# Substitutions in a nanobody against a putative RAM signaling pathway protein

The starting design is a nanobody whose CDR2 and CDR3 loops lie across the strands of its target, a putative RAM signaling pathway protein from Botryosphaeriaceae fungi (possibly a single domain of it). All structures and binding effects here are predicted by computation, not measured in a laboratory.

Target sequence: MSEDRPPLSDDEVVALVRKTIEQAREDTTRRTEPDVVKDLAQPGITIDLGHHALRRLPEEVIDIIKADIERLALSHNSFNTLPLRMSECVRLRYLNVRYNALREFPPAILQLPTLEILDVSKNKIREIPEEISNLTSLKVLAIQRNRIERLPVCIGDISSLHMLKLDGNPVVFPPPEICSIKDKAPAPSGDNERDALITTQVKRYLRQVATRERLKVESEGDSR

Starting nanobody: QVQLQESGGGLVQPGGSLRLSCAASGRISKDGEMSWFRQAPGKEREFVAVALRKFNSAFYADSVQGRFTVSRDDAKNTVYLQMNSLKPEDTAVYYCAINQGEFAGGRPDYWGQGTQVTVSS

In silico complex, binder last:
Amino acid sequence: MSEDRPPLSDDEVVALVRKTIEQAREDTTRRTEPDVVKDLAQPGITIDLGHHALRRLPEEVIDIIKADIERLALSHNSFNTLPLRMSECVRLRYLNVRYNALREFPPAILQLPTLEILDVSKNKIREIPEEISNLTSLKVLAIQRNRIERLPVCIGDISSLHMLKLDGNPVVFPPPEICSIKDKAPAPSGDNERDALITTQVKRYLRQVATRERLKVESEGDSR
Amino acid sequence: QVQLQESGGGLVQPGGSLRLSCAASGRISKDGEMSWFRQAPGKEREFVAVALRKFNSAFYADSVQGRFTVSRDDAKNTVYLQMNSLKPEDTAVYYCAINQGEFAGGRPDYWGQGTQVTVSS
């Protein structure tokens, strides 16, 4: 992260968001007839705020985007957390917070059941909370290059999750051999197919652990 | 510069299927997104689908979810839209679009000329 460039002010961030929305609407409304079809839900919007040395999102930004935001990029900034009001973004399906300074998994993200793709790679996150299971639509979880030592067992039960990217973490649970492909013959189509196979392997392992723990509790009759 | 050529449009009966193709000439960044939009008569241009290389994933507008499938062949710089269970409201000009960015931001950098799809009995 360069210290040569000052972060945008709150007013500058708001102005950038409004400009982005205005330009997107101009691109989608190129027709001669006015507003004939206003009776349907507004199209979702996509906002890219990457590479702006941001440390926070102004509250006004949330007010502007919350009803319609579907894809939000905050990549390559200096966020150490995300605002709790992100949970108000009820249409959010894609969130990219790659290359930031997150030390904890942002709590607001755990209240976004519409979220399908989450990229928090290249941060300083240490734990994935159990509440990750609240993300019932989650298909992709990119957590590579963080400080994560343990994955919660509930990840095995997120049926929608098909792509878990976890390279570059000090993972001790699941065991490291579960988090990699034992066969040295790499697939020719690259990292995504490799990571999909690893995801299947990790989820299977975690489900087996969950089952073993459930059976152990039942057989012992002990509640701790 | 990137140039986009759509093909595969036409007239089809309700319940039918159609496959659109869009070939890109020129350089697409490795993080580039290839997408489909459509514009029906009297309506605004709307998002239909996007193919994400980064995650081998796709997003769809709610109106087409479960009926349309987007895919890409990166070796050919081509994106496809398989449209099944077509309805009269799918009648539109379909546009291919490309965004040259790690995260697309949703605003395409390049647009094709469009191909007409008409669904009528």

Numbering runs sequentially along each chain, without an antibody scheme. Binder Phe55, Phe59 and Phe103 rest against the strands, while binder Glu33, Lys54 and Arg107 form salt bridges with target Arg71, Asp119 and Asp27, respectively. Each trial alters the working design, the best one so far.

## N56F

Binder Asn56, in CDR2, hydrogen-bonds to and rests against target Asn192. What happens when it becomes phenylalanine?

Predicted binding is weaker, so Asn56 stays. The ring touches target Met163, Asn192 and Glu193 but loses the hydrogen bond, and its bulk may suit this largely polar spot poorly.

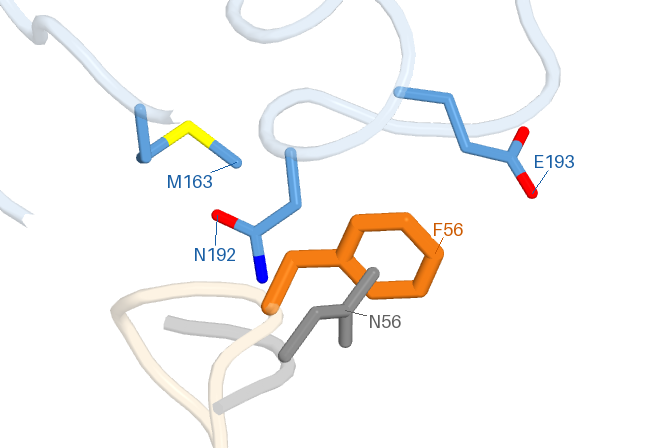
N56F near target Met163, Asn192 and Glu193, with the old side chain gray, the new one orange and target residues blue. In every panel, a dashed line is a polar contact in that particular model; only those that persist from model to model count as bonds in the text.

## F55Y

Binder Phe55, in CDR2, lies against target Ile117, Asp119, Val140 and Lys165. What does adding a hydroxyl do?

The substitution is computed to be favorable and joins the working design. Tyr55 gives up Lys165 but keeps the other contacts and hydrogen-bonds to Asp119. Tyrosine probably suits a patch where hydrophobic side chains border a carboxylate. Elsewhere, binder Asp62 gains a salt bridge with target Arg93.

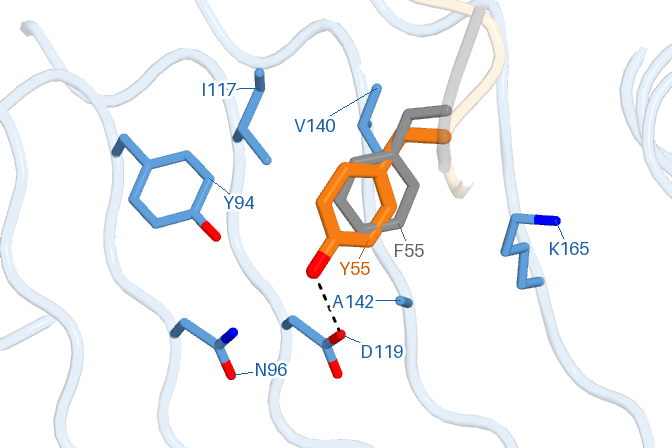
F55Y among target residues including Ile117, Asp119 and Val140.

## N56G

In the working design, binder Asn56 now rests on target Met163 and Asn192. How does glycine fare here?

Predicted binding is improved, and Gly56 is kept. It only grazes target His162, Met163 and Asn192, so added contact is not the explanation. Glycine may relieve crowding or let the loop bend more comfortably.

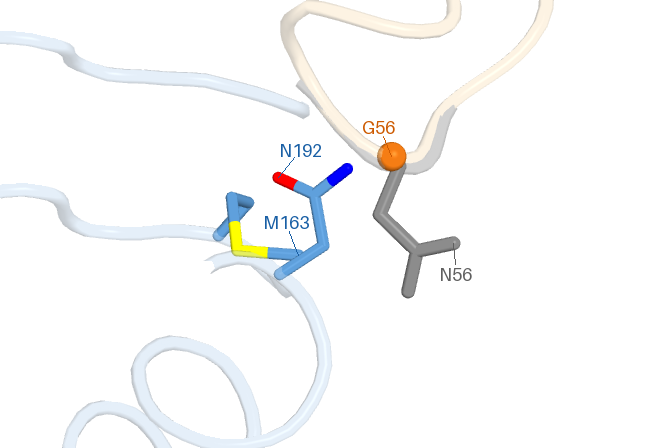
N56G beside target Met163 and Asn192.

## F59D

Binder Phe59, in CDR2, leans on target Arg71 and Arg93. What follows from replacing the ring with aspartate?

Predicted binding is much weaker, and Phe59 remains. Asp59 forms salt bridges with both arginines but sits near the similarly charged target Glu116, and binder Ser57 and Tyr60 lose hydrogen bonds. A flat ring against the arginines apparently offers more than exposed charge pairs.

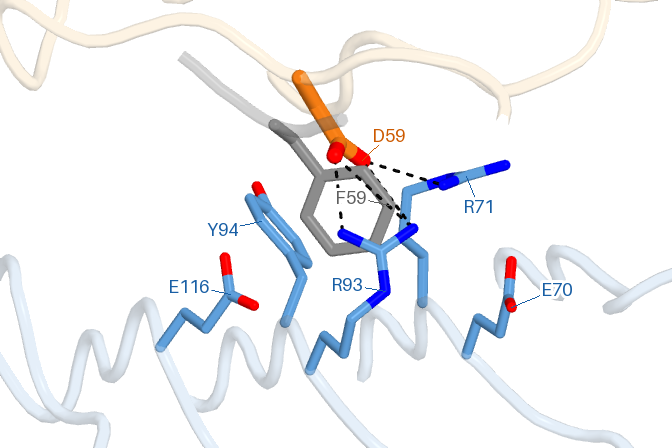
F59D with target Glu70, Arg71, Arg93, Tyr94 and Glu116.

## S57L and R107E

Binder Ser57, in CDR2, hydrogen-bonds to target His162, while Arg107, in CDR3, touches target Gln23 and forms a salt bridge with Asp27. What if they become leucine and glutamate?

The pair is expected to reduce affinity greatly and is dropped. Leu57 trades the hydrogen bond for contact with target Ile117 and Val140, and Glu107 finds no lasting partner. Either the lost hydrogen bond or the charge reversal could be responsible.

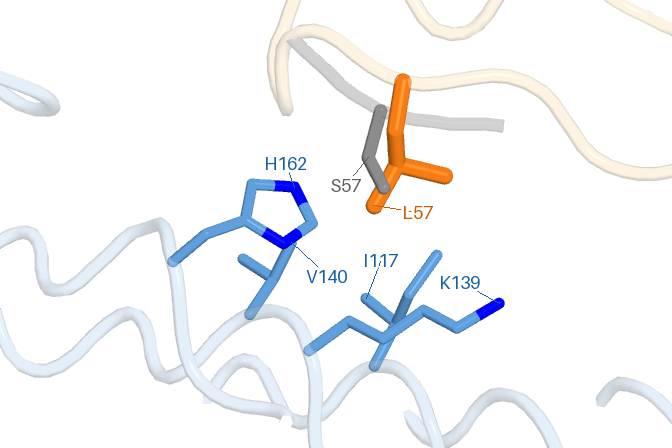
S57L near target Ile117, Lys139, Val140 and His162.

## M34I and G105S

Binder Met34, in CDR1, has no consistent target contact, and Gly105, in CDR3, brushes target Thr46 and Arg71. What do isoleucine and serine do in their places?

This design is predicted to bind more tightly, and both substitutions carry forward. Ile34 still makes no lasting contact, and Ser105 just skims target Thr46 and Asp48. However, binder Glu102 now meets target Asp48 and Ala73 and hydrogen-bonds to Tyr94, while binder Phe103 leaves Thr46 and Asp48. The benefit may come from CDR3 settling differently, though neither substitution can be credited alone.

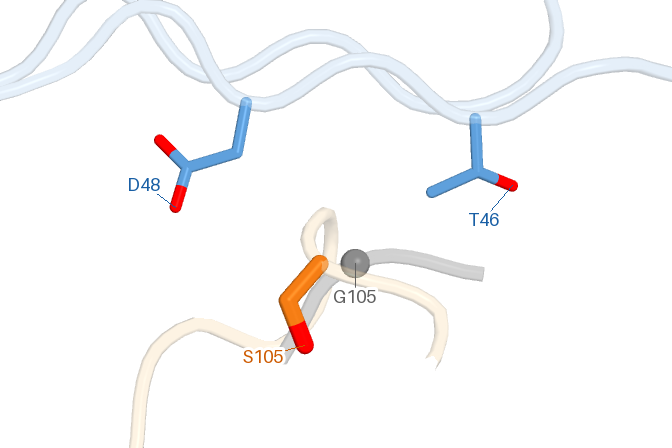
G105S beside target Thr46 and Asp48.

## E102Y

Binder Glu102, in CDR3, contacts target Asp48, Ala73 and Tyr94 and hydrogen-bonds to Tyr94 and Asn96. How does tyrosine compare?

The substitution is computed to be highly unfavorable, so Glu102 stays. Tyr102 merely grazes target His51, and binder Phe103 and Ala104 lose contacts too. The ring probably cannot fit where glutamate accepts hydrogen bonds, which unsettles the loop.

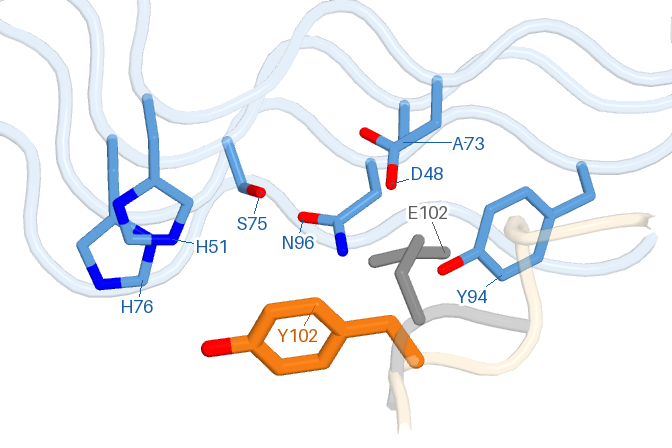
E102Y with target residues including Asp48, His51, Tyr94 and Asn96.

## G56Y

Binder Gly56 lightly touches target His162, Met163 and Asn192. What is the effect of tyrosine here?

Predicted binding is sharply reduced, and glycine is retained. Tyr56 lies against target Met163, Asn192 and Ala196, yet, as with phenylalanine, extra contact does not pay. Minimal bulk or backbone freedom seems to matter more.

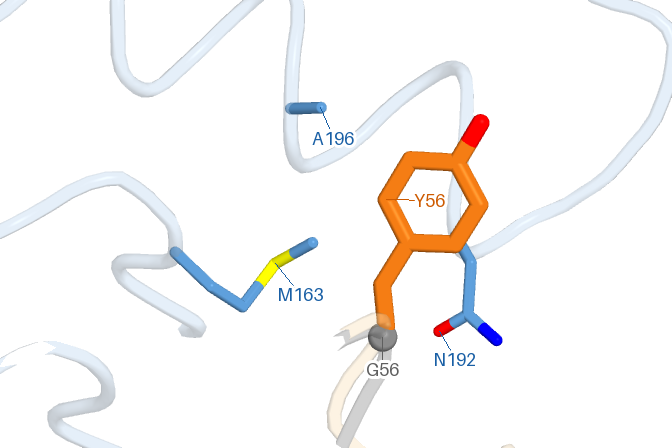
G56Y near target Met163, Asn192 and Ala196.

## A104Q and S105N

In CDR3, binder Ala104 nestles against target Arg71, Leu72, Ala73 and Tyr94, while Ser105 skims Thr46 and Asp48. What happens with glutamine and asparagine, respectively?

The variant is predicted to bind more weakly and is set aside. Gln104 only brushes target Asp48, and Asn105 brushes Thr20 and Asp48. Glutamine may be too large for alanine's niche, but the paired change leaves the cause uncertain.

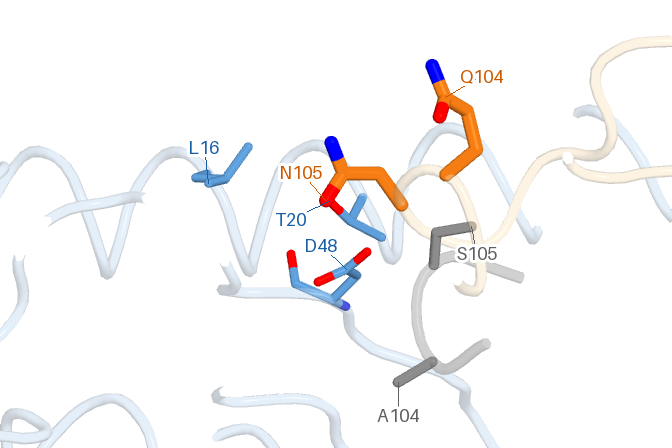
A104Q and S105N near target Leu16, Thr20 and Asp48, with the old binder laid onto the new pose.

## K54S

Binder Lys54, in CDR2, now sits close to target Arg98, another positive charge. How does serine change things?

Predicted binding is weaker, so lysine stays. Ser54 makes only glancing contact with target Lys165 and Asn192, and several CDR3 contacts disappear. Local contacts do not explain the result, though lysine may retain some attraction to target Asp119, its partner in the starting design.

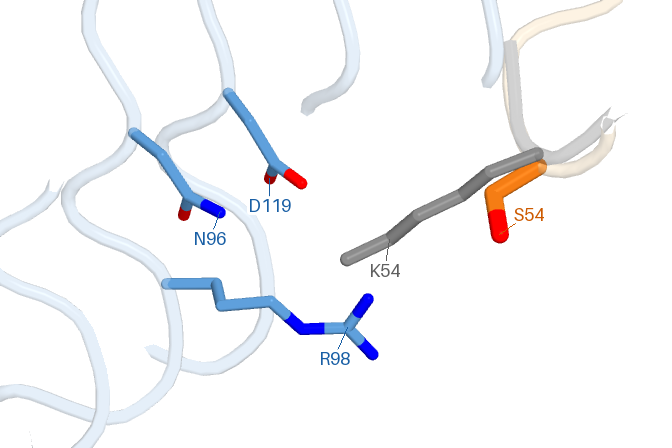
K54S with target Asn96, Arg98 and Asp119.

## E102N and G106I

Binder Glu102 hydrogen-bonds to target Tyr94 and Asn96, and Gly106, also in CDR3, grazes target Thr46 and Arg71. What comes of asparagine at 102 and isoleucine at 106?

Together they are expected to reduce affinity, and neither is kept. Asn102 hydrogen-bonds to target Asp48 instead, Ile106 touches target Thr20, and binder Ala104 loses much of its packing. Either shorter reach at 102 or new bulk at 106 could displace the loop.

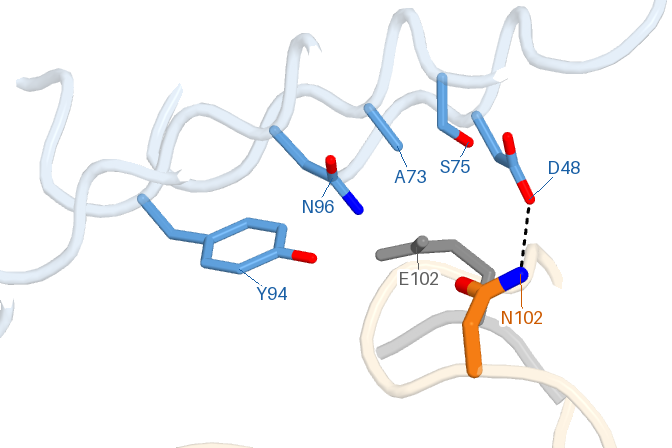
E102N with target Asp48, Ala73, Ser75, Tyr94 and Asn96.

## F103A

Binder Phe103, in CDR3, rests on target Arg71 and Tyr94, and its backbone hydrogen-bonds to Arg71. What does trimming it to alanine do?

Predicted binding is far weaker, so the ring stays. Ala103 scarcely reaches target Asp48, and binder Glu102 loses contacts, including its hydrogen bond to Tyr94. Salt bridges gained elsewhere do not compensate, suggesting that the ring anchors CDR3.

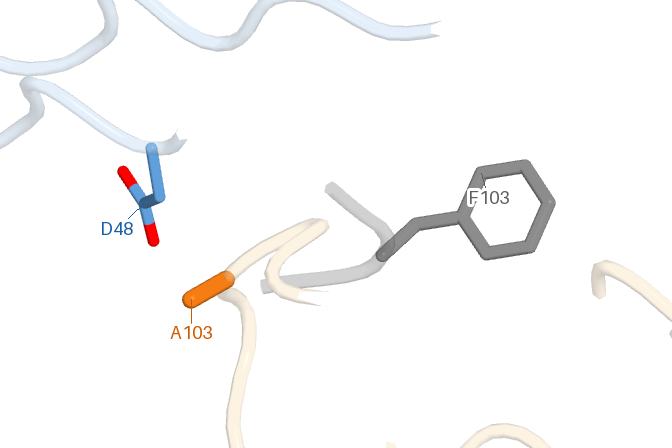
F103A near target Asp48, with the old binder laid onto the new pose.

## Y55H

Binder Tyr55 contacts target Tyr94, Ile117, Asp119 and Val140 and hydrogen-bonds to Asp119. How does histidine perform here?

The substitution is computed to be unfavorable, and tyrosine remains. His55 keeps the same partners and the hydrogen bond, so these do not explain the difference. Its smaller, more polar ring may cover the hydrophobic patch less well, and binder Phe103 also loses its backbone hydrogen bond.

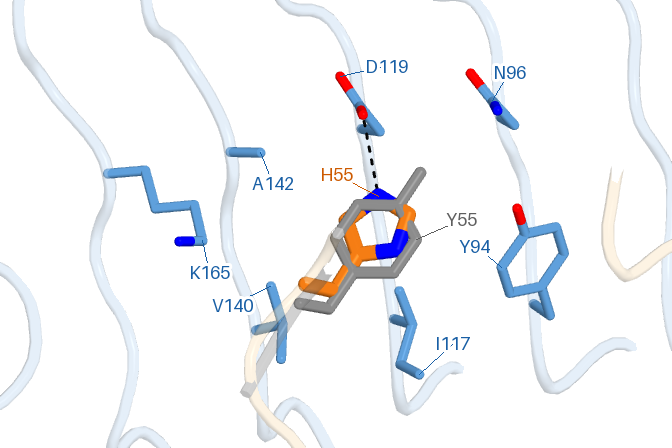
Y55H among target residues including Tyr94, Ile117, Asp119 and Val140.

## K54Q

Binder Lys54 still lies near target Arg98. What does glutamine, neutral but longer than serine, do here?

Predicted binding is reduced, and Lys54 is retained. Gln54 lightly touches target Arg98, Asp119, Lys165 and Asn192, while binder Glu102 loses contacts. Both neutral replacements fare worse, so lysine's charge or reach probably outweighs any repulsion.

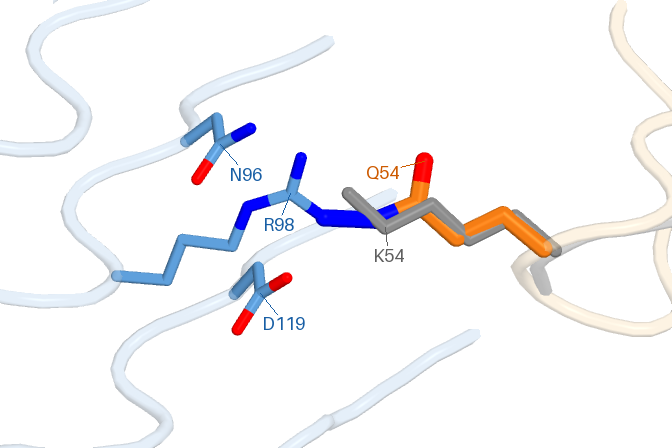
K54Q with target Asn96, Arg98 and Asp119.

## The best design and what the target favors

The best design carries M34I, F55Y, N56G and G105S. It is predicted to bind much more tightly than the starting design, with a confidently modelled interface.

Its sequence: QVQLQESGGGLVQPGGSLRLSCAASGRISKDGEISWFRQAPGKEREFVAVALRKYGSAFYADSVQGRFTVSRDDAKNTVYLQMNSLKPEDTAVYYCAINQGEFASGRPDYWGQGTQVTVSS

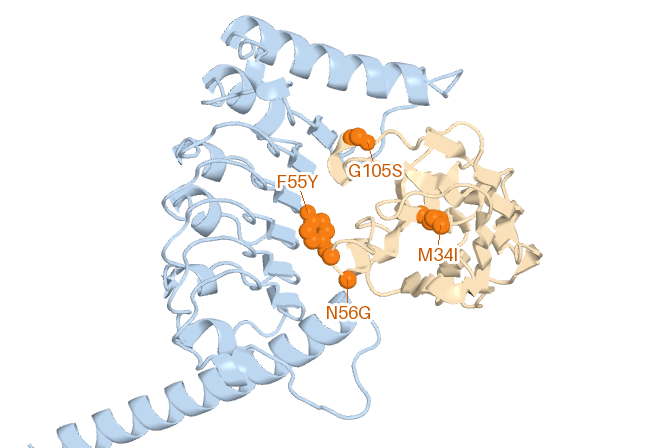
The whole final complex, with the target pale blue, the binder pale orange and side chains that differ from the start as orange spheres.

The predictions favor a binder that covers the target's strands with aromatic rings and well-placed hydrogen bonds. In CDR2, that means tyrosine at 55 to span target Ile117, Val140 and Asp119, phenylalanine at 59 against target Arg71 and Arg93, lysine at 54 and glycine at 56. In CDR3, it means glutamate at 102 to reach target Tyr94 and Asn96, and phenylalanine at 103 against Arg71 and Tyr94. A small residue at 104 also seems preferred, although that evidence, like the support for binder Ile34, Ser57, Ser105 and Arg107, comes only from paired substitutions.

The predictions argue against aromatic bulk at binder positions 56 and 102, neutralizing Lys54, and giving up the ring at 59 or 103, even where new salt bridges appear in return.